# Side-chain edits to a minibinder against a Zostera marina pentatricopeptide repeat protein

A helical tryptophan, flanked by nonpolar side chains and a nearby arginine, marks the binding site on this pentatricopeptide repeat-containing protein from Zostera marina. All structures and binding outcomes here are computational estimates, and none has been measured.

Target sequence: MPKDNVVSWNVIISGYVSNGVYFKAIDIFWRMRDSGVQPDIISFASILSACSQFTVLEQGREIHSYISNHKLESSEVIMGALLDMYAKCGAVEEARHVFYRLQVRDIVSWTSMIMAYRVQVCNLWSSRTNAREYLHYLGVSA

Starting binder, 73 residues: SDEEKKKILEEFLRLLQQMAEQPTEEFPMSVEDKEGLLELAQMMIEENPMLKNDPKAKKAIEAIKEAIEKAKQ

Predicted complex (target, then binder):
């Protein structure tokens, strides 16, 4: 029997991401790897987008470790997706490390890095006071 | 255009300045985090030569440095 190809797996992953079932998308991603089908750029972009959208930082870190262990850090698409994921999770230190490793820092990457700091402040503010008040302040300042 | 890119980057520097200028007690961004904003602003200028002699960029850097010093007091 021929094995599934990466396109078939990516369709399934995208389906779970679109339906908001991020932990299933992540599970399917790892099952693709375990089946011997190598994740491609679309696989990583999809799964990192899910981690970013649902702020599951620990899962994003696992995917980052996979990227590092397979020497995929030369891909600007993958590293841009990592930066976006860390930024939307408010993980400023990890975002900075990825940002400094980019070959080209464009408007999108600068925006992601600024977002990382804004998310970090928003998270700290909501643990102390009314998050609505902080969001109004950022809107006026921005 | 190159002029449009410059204006976008100037706006980014203004945003970095605004975040750095927030009082630590009211907005719990640490002195270390504010120093990170300075590093980012300096890197932006280093990588974009159109900003090196830009008075708005120089003003933003000075303001961020001043905000860091105030936060250390």
């Amino acid at each position: 029997m021929p094995k599934d190809n990466v396109v078939s797996w990516n369709v399934i992953i995208s389906g779970y991401v679109s339906n908001g079932v991020y932990f299933k998308a992540i599970d399917i991603f790892w099952r693709m790897r375990d089946s011997g089908v190598q994740p491609d750029i679309i696989s990583f972009a999809s799964i990192l987008s899910a981690c970013s959208q649902f702020t599951v930082l620990e899962q994003g870190r696992e995917i980052h470790s996979y990227i590092s262990n397979h020497k995929l850090e030369s891909s600007e698409v993958i590293m841009g997706a990592l930066l976006d994921m860390y930024a939307k999770c408010g993980a400023v230190e990890e975002a900075r490390h990825v940002f400094y490793r980019l070959q080209v820092r464009d408007i999108v990457s600068w925006t992601s890095m600024i977002m990382a700091y804004r998310v970090q402040v928003c998270n700290l503010w909501s643990s102390r006071t009314n998050a609505r008040e902080y969001l109004h302040y950022l809107g006026v300042s921005a | 255009s190159d002029e449009e890119k410059k204006k976008i980057l100037e706006e980014f520097l203004r945003l970095l300045q605004q975040m750095a200028e927030q009082p630590t007690e009211e907005f719990p961004m640490s002195v270390e985090d504010k120093e990170g904003l300075l590093e980012l602003a300096q890197m932006m200028i280093e990588e974009n030569p159109m900003l090196k002699n830009d008075p708005k960029a120089k003003k933003a850097i000075e303001a961020i440095k001043e905000a860091i010093e105030k936060a250390k007091q």

Residues numbered up to 73 belong to the binder, and all higher numbers to the target. Initially, the binder's Phe12, Leu40, Met43 and Met44 surround that tryptophan, Trp110. Glu39 and Glu47 pair with Arg96 and Arg105, while the loop residue Phe27 lies against Trp125. Each variant is made from, and compared with, the baseline, meaning the best design so far.

## Glu26 to Pro, Phe27 to Lys, Pro28 to Asp, Asp33 to Asn

Following these edits, the binder is predicted to bind about as strongly as before. Lys27 gives up the aromatic packing on Trp125, Tyr134 and Tyr137. Pro26 takes over Pro28's contacts with Leu124 and Arg128, and Asn33 hydrogen-bonds to Gln120, so gains may offset losses. The baseline is unchanged.

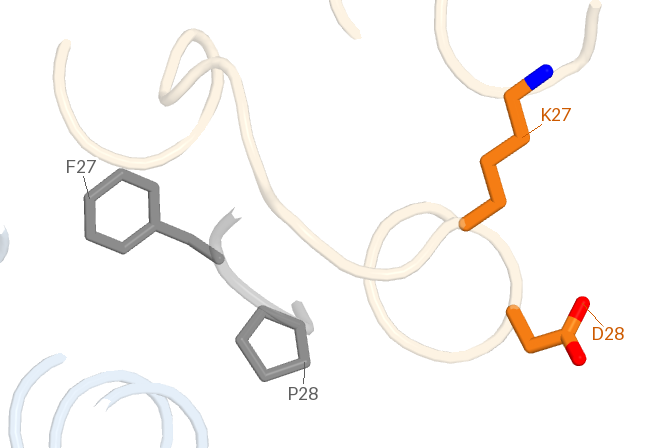
Phe27 to Lys and Pro28 to Asp, with the old binder laid onto the new pose, old side chains gray and new ones orange; target residues, blue elsewhere, are too distant to draw. Here and below, any dashes link polar atoms that lie close in one sampled model; only those that persist from model to model count as bonds in the text.

## Leu16 to Ile, Leu40 to Tyr

All told, this variant is predicted to bind more weakly, and it is dropped. Leu16 only grazes Ile114, whereas Leu40 sits among Phe99, Trp110 and Met113. Tyrosine may be too bulky there, though the variant has no reliable pose to confirm it.

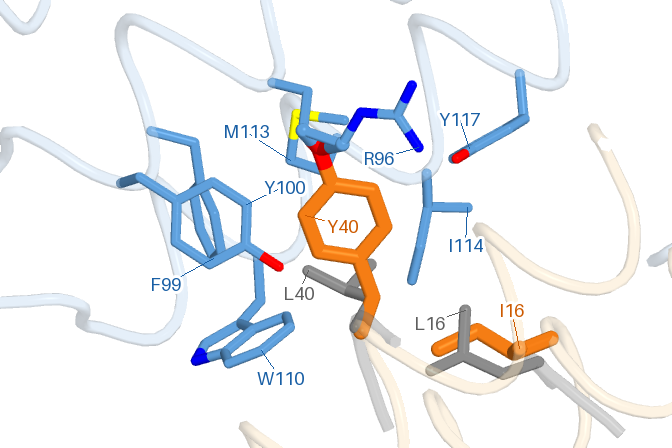
Leu40 to Tyr and Leu16 to Ile, with target residues including Phe99, Trp110 and Ile114.

## Phe27 to Arg, Leu37 to Trp, Glu47 to Phe, Asn48 to Thr

Introducing these edits brings a predicted decline in binding, so none is kept. Phenylalanine cannot reproduce Glu47's salt bridge to Arg105, and tryptophan adds bulk where Leu37 meets Tyr117. The placement is uncertain, leaving the cause open.

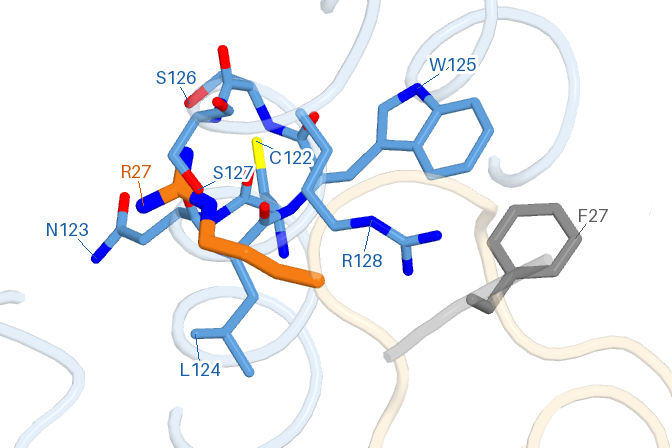
Phe27 to Arg, laid onto the earlier pose, near the target's Leu124, Trp125 and Arg128.

## Leu15 to Gln, Phe27 to His, Gly36 to Ser, Met44 to Lys

This set is predicted to be affinity-reducing and is discarded. Lysine puts a charge where Met44 covers Trp110, and histidine offers Trp125 a smaller, more polar ring. Either could contribute, but no dependable pose emerges.

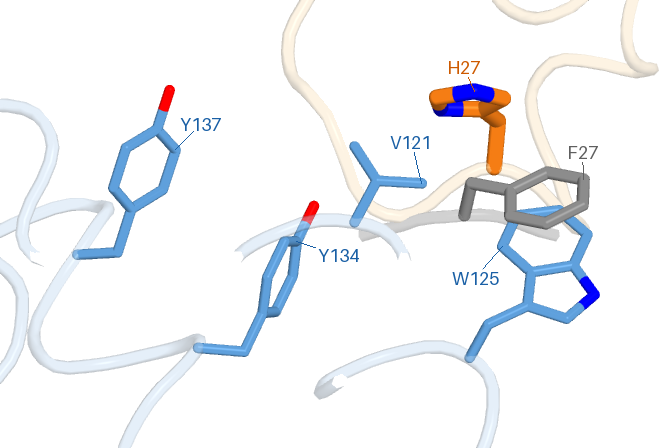
Phe27 to His, with the target's Val121, Trp125, Tyr134 and Tyr137.

## Ile8 to Val, Glu11 to Thr, Glu32 to Gln, Asp33 to Leu

Following these edits, the binder is predicted to bind much more strongly, and all four enter the baseline. Leu33 packs against Gln120, which Asp33 only brushed. Gln32 lies lightly against Glu93, Val8 keeps the Ile107 contact, and Thr11 has no steady partner. Removing acids near Glu93 and adding nonpolar surface plausibly help, although no edit is isolated.

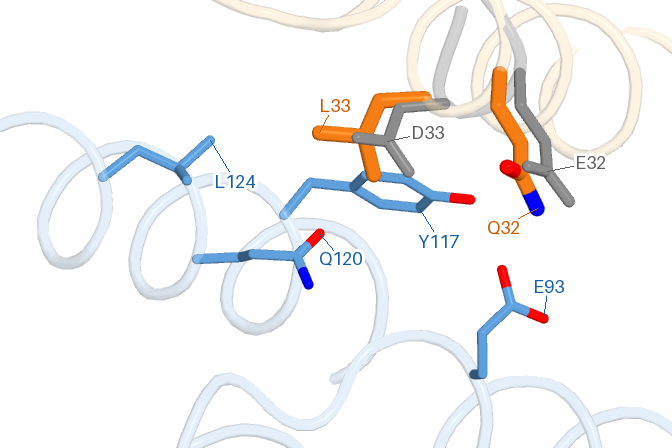
Asp33 to Leu and Glu32 to Gln, with the target's Glu93, Tyr117, Gln120 and Leu124.

## Lys5 to Pro, Leu40 to Met

Overall, this variant is predicted to bind far more weakly and is set aside. Met40 retains all of leucine's partners, Pro5 loses only a glancing contact with Ile107, and Phe27 leaves Tyr137. These small changes hardly explain the drop. Proline, lacking a backbone NH, may disturb the first helix.

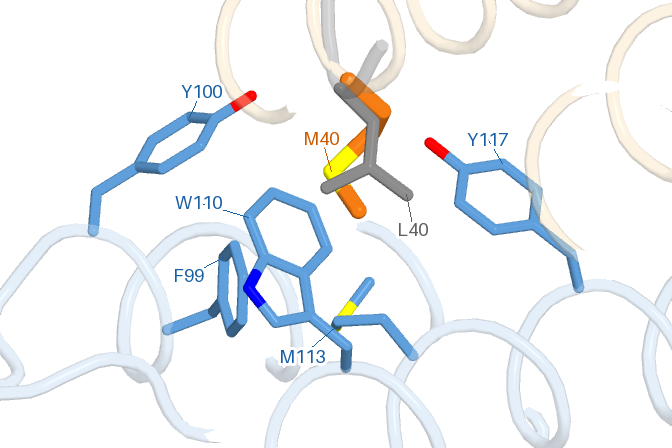
Leu40 to Met, with the target's Phe99, Tyr100, Trp110, Met113 and Tyr117.

## Val8 to Tyr, Phe12 to Tyr, Gln22 to Tyr, Glu47 to Gln

Introducing these edits gives a steep predicted decline, and the baseline stands. The variant cannot be placed with confidence. Tyrosines at 8 and 12 may crowd the surface around Ile107 and Trp110, while Gln47 lacks the charge that paired with Arg105.

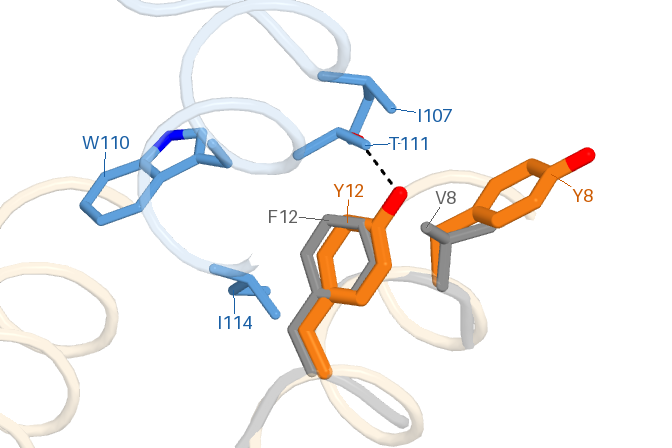
Phe12 to Tyr and Val8 to Tyr, with the target's Ile107, Trp110, Thr111 and Ile114.

## Leu16 to Phe, Glu26 to Tyr, Phe27 to Pro, Leu40 to Tyr

This combination is predicted to be strongly affinity-reducing and is not retained. Proline removes the ring that lay on Trp125 and Tyr137. Tyr40 again accompanies an unresolved pose, consistent with crowding, but position 16 changes on both occasions too.

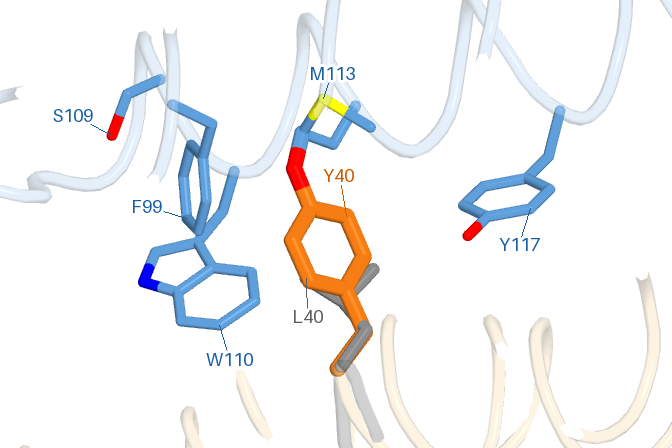
Leu40 to Tyr, with target residues including Phe99, Trp110 and Met113.

## Phe12 to Leu, Leu37 to Thr, Glu47 to Gln

Following these edits, the binder is predicted to bind much more weakly, so the baseline holds. Phe12 spans Ile107, Trp110, Thr111 and Ile114, and Leu37 rests on Tyr117. Smaller side chains probably cover less, and the charge facing Arg105 disappears, but there is no trustworthy pose to check.

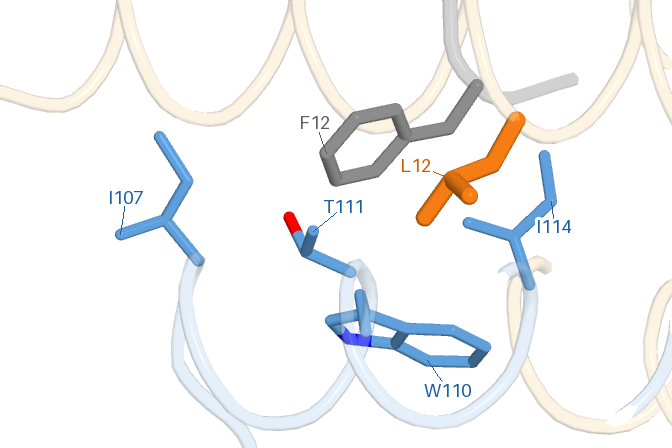
Phe12 to Leu, with the target's Ile107, Trp110, Thr111 and Ile114.

## Gln18 to Glu, Gln22 to Met, Met29 to Glu

All told, this variant is predicted to bind more strongly and becomes the baseline. Where Gln18 had no steady partner, Glu18 forms a salt bridge with Arg118 and a hydrogen bond to Tyr137. Gln22 only skimmed Tyr137, but Met22 settles against Val121, Leu124 and Trp125, a nonpolar patch suited to its flexible chain. Residue 29 moves from Val121 to Leu124.

The pose also shifts, bringing Leu15 onto Ile114 and Tyr117 and taking Phe12 off Ile107 and Trp110. The new contacts appear to outweigh the losses.

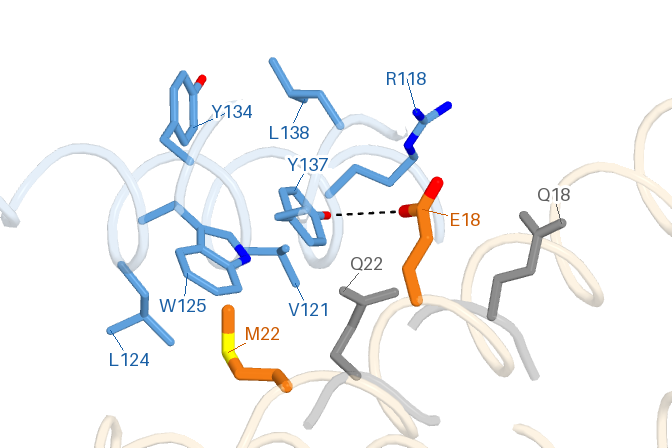
Gln22 to Met and Gln18 to Glu, with target residues including Arg118, Val121, Trp125 and Tyr137.

## Phe12 to Met, Leu40 to Phe

Introducing this pair lowers predicted binding, and it is left behind. Met12 reaches Trp110 and Thr111 as well as Ile114, and Phe40 keeps leucine's partners. However, Leu15 loses Ile114 and Tyr117, suggesting that the new side chains seat the first helix less favorably.

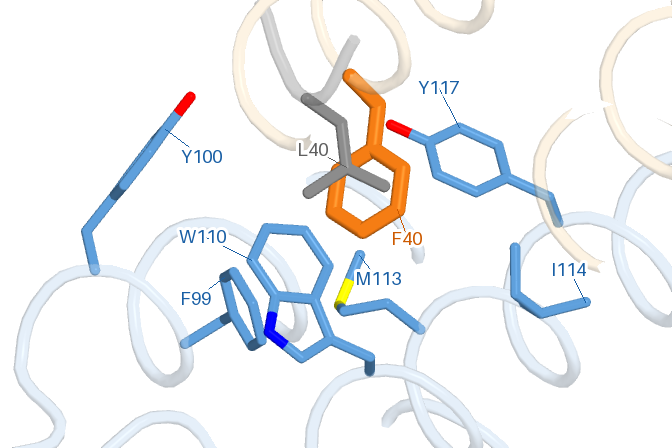
Leu40 to Phe, with target residues including Phe99, Trp110, Met113 and Tyr117.

## Phe27 to Leu, Gln32 to Arg, Leu33 to Phe, Glu47 to Asp

These edits are predicted to be sharply affinity-reducing and are not adopted. In a shifted pose, Leu27 keeps Trp125 but loses Leu124 and Arg128. Arg32 leaves Glu93 despite their opposite charges, and Phe33 trades Val92 for Val121. The shorter Asp47 still pairs with Arg105 but loses a hydrogen bond to Trp110. These losses, with Leu15 again displaced, may add up.

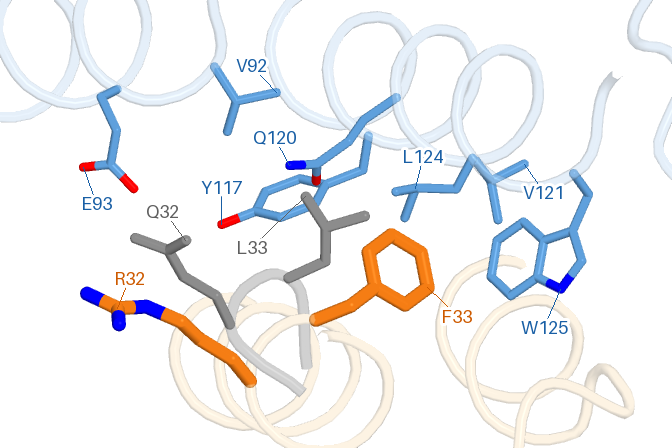
Leu33 to Phe and Gln32 to Arg, with target residues including Val92, Glu93, Tyr117 and Gln120.

## Glu29 to Ser, Gln32 to Trp, Leu33 to Ala, Glu47 to Ala

Following these edits, the binder is predicted to bind far more weakly, and none carries forward. Alanine is probably too short to fill Leu33's place among Val92, Tyr117, Gln120 and Leu124, and at 47 it cannot pair with Arg105. The pose is too uncertain to show which matters.

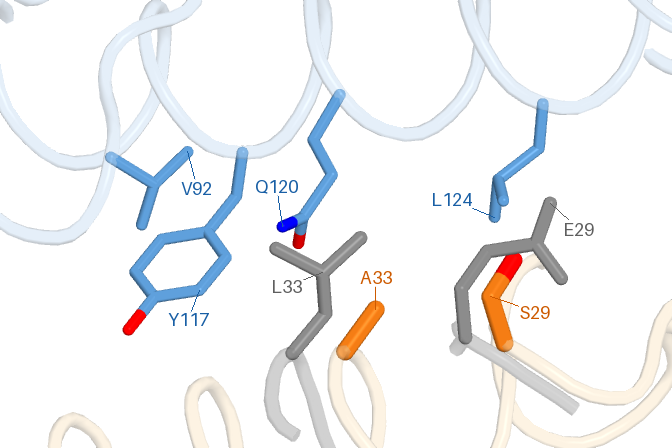
Leu33 to Ala and Glu29 to Ser, with the target's Val92, Tyr117, Gln120 and Leu124.

## Met22 to Gln, Phe27 to Leu, Leu33 to Asp

Taken together, this variant is predicted to bind much more weakly and is dropped. Gln22 and Leu27 both lose Trp125 and only graze Leu124. As the pose shifts, Asp33 gains a salt bridge to Arg96, while Glu18 loses its bridge to Arg118. The new ion pair apparently cannot replace so much nonpolar packing.

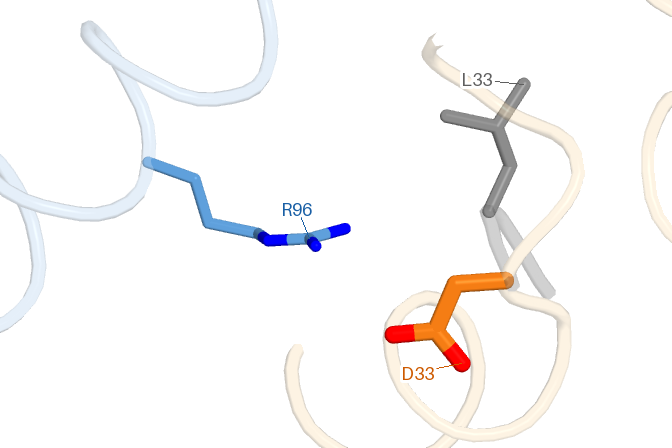
Leu33 to Asp, with the old binder laid onto the new pose, beside the target's Arg96.

## Gln32 to Phe, Met44 to Ser

Introducing this pair produces a large predicted decline, leaving the baseline as it is. Serine is likely too small and polar to cover Trp110 as Met44 does, and Phe32 puts a nonpolar ring beside Glu93. Without a credible pose, both explanations are tentative.

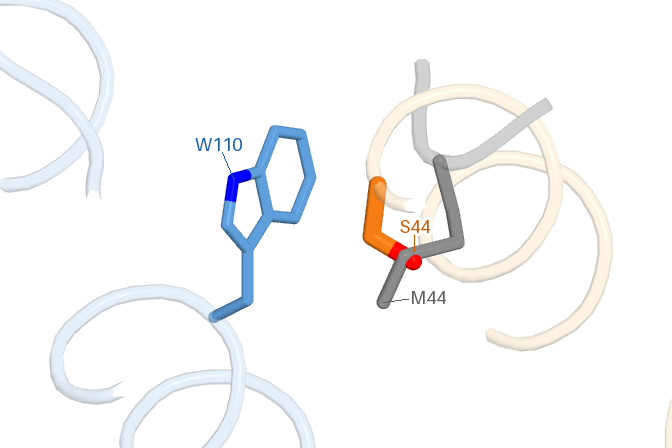
Met44 to Ser, beside the target's Trp110.

## Lys5 to Met, Leu40 to Asp

This pair is predicted to be affinity-enhancing and joins the baseline. Lys5 only brushed Ile107, whereas Met5 packs against Asp106, Ile107 and Trp110. Asp40 exchanges leucine's nonpolar contacts for a salt bridge to Arg96 and hydrogen bonds to Tyr100 and Tyr117.

Glu47 loses Trp110, but Val8, Leu9 and Phe12 now meet it. The first helix may thus cover the tryptophan while Asp40 satisfies the polar groups nearby, though the two edits cannot be credited separately.

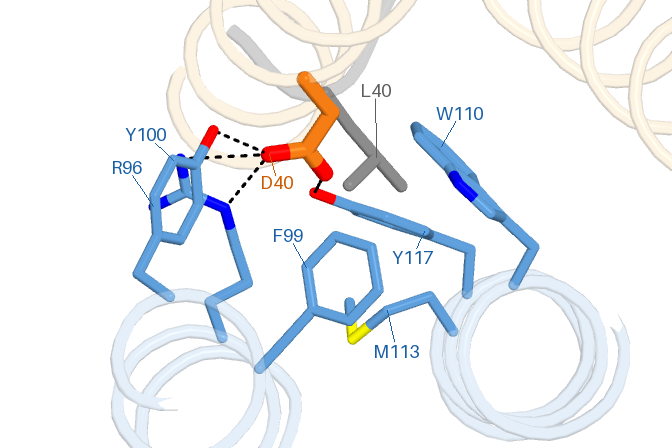
Leu40 to Asp, with target residues including Arg96, Tyr100, Trp110 and Tyr117.

## The resulting design

The Lys5 to Met, Leu40 to Asp variant is the best overall. It has a confidently modelled interface and is predicted to bind far more strongly than the starting design.

Final sequence: SDEEMKKVLETFLRLLQEMAEMPTEEFPESVQLKEGLLEDAQMMIEENPMLKNDPKAKKAIEAIKEAIEKAKQ

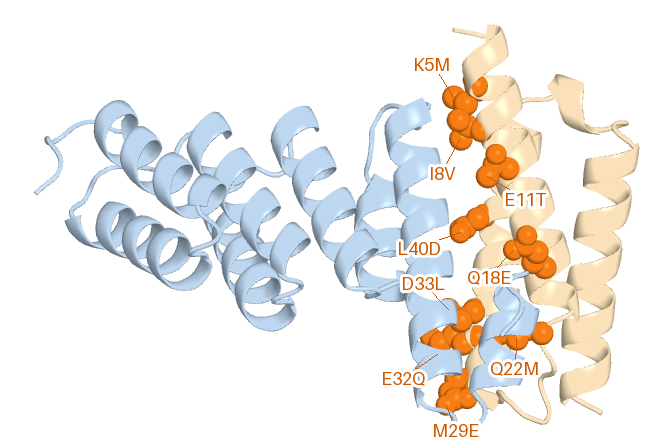
The whole final complex, with the target pale blue, the binder pale orange and side chains that differ from the start as orange spheres.

## What the predictions favor

The predictions favor nonpolar cover of the target's Trp110, supplied by the binder's Met5, Val8, Leu9, Phe12 and Met44. That cover continues with Leu15 on Ile114 and Tyr117, Leu33 and Leu37 around Tyr117, Met43 on Phe99 and Tyr100, and Met22 and Phe27 on Leu124 and Trp125.

Acids are favored where they face arginines: Glu39 and Asp40 at Arg96, Glu47 at Arg105, and Glu29 at Arg128. Glu18's bridge to Arg118 does not persist in the final model.

Changes to avoid include aromatic rings at 40, proline in the first helix, acidic, very small or aromatic replacements for Leu33, polar residues at 44, and loss of Phe12 or Glu47. Each appears only alongside other edits, so these are tendencies among the predictions and not isolated effects.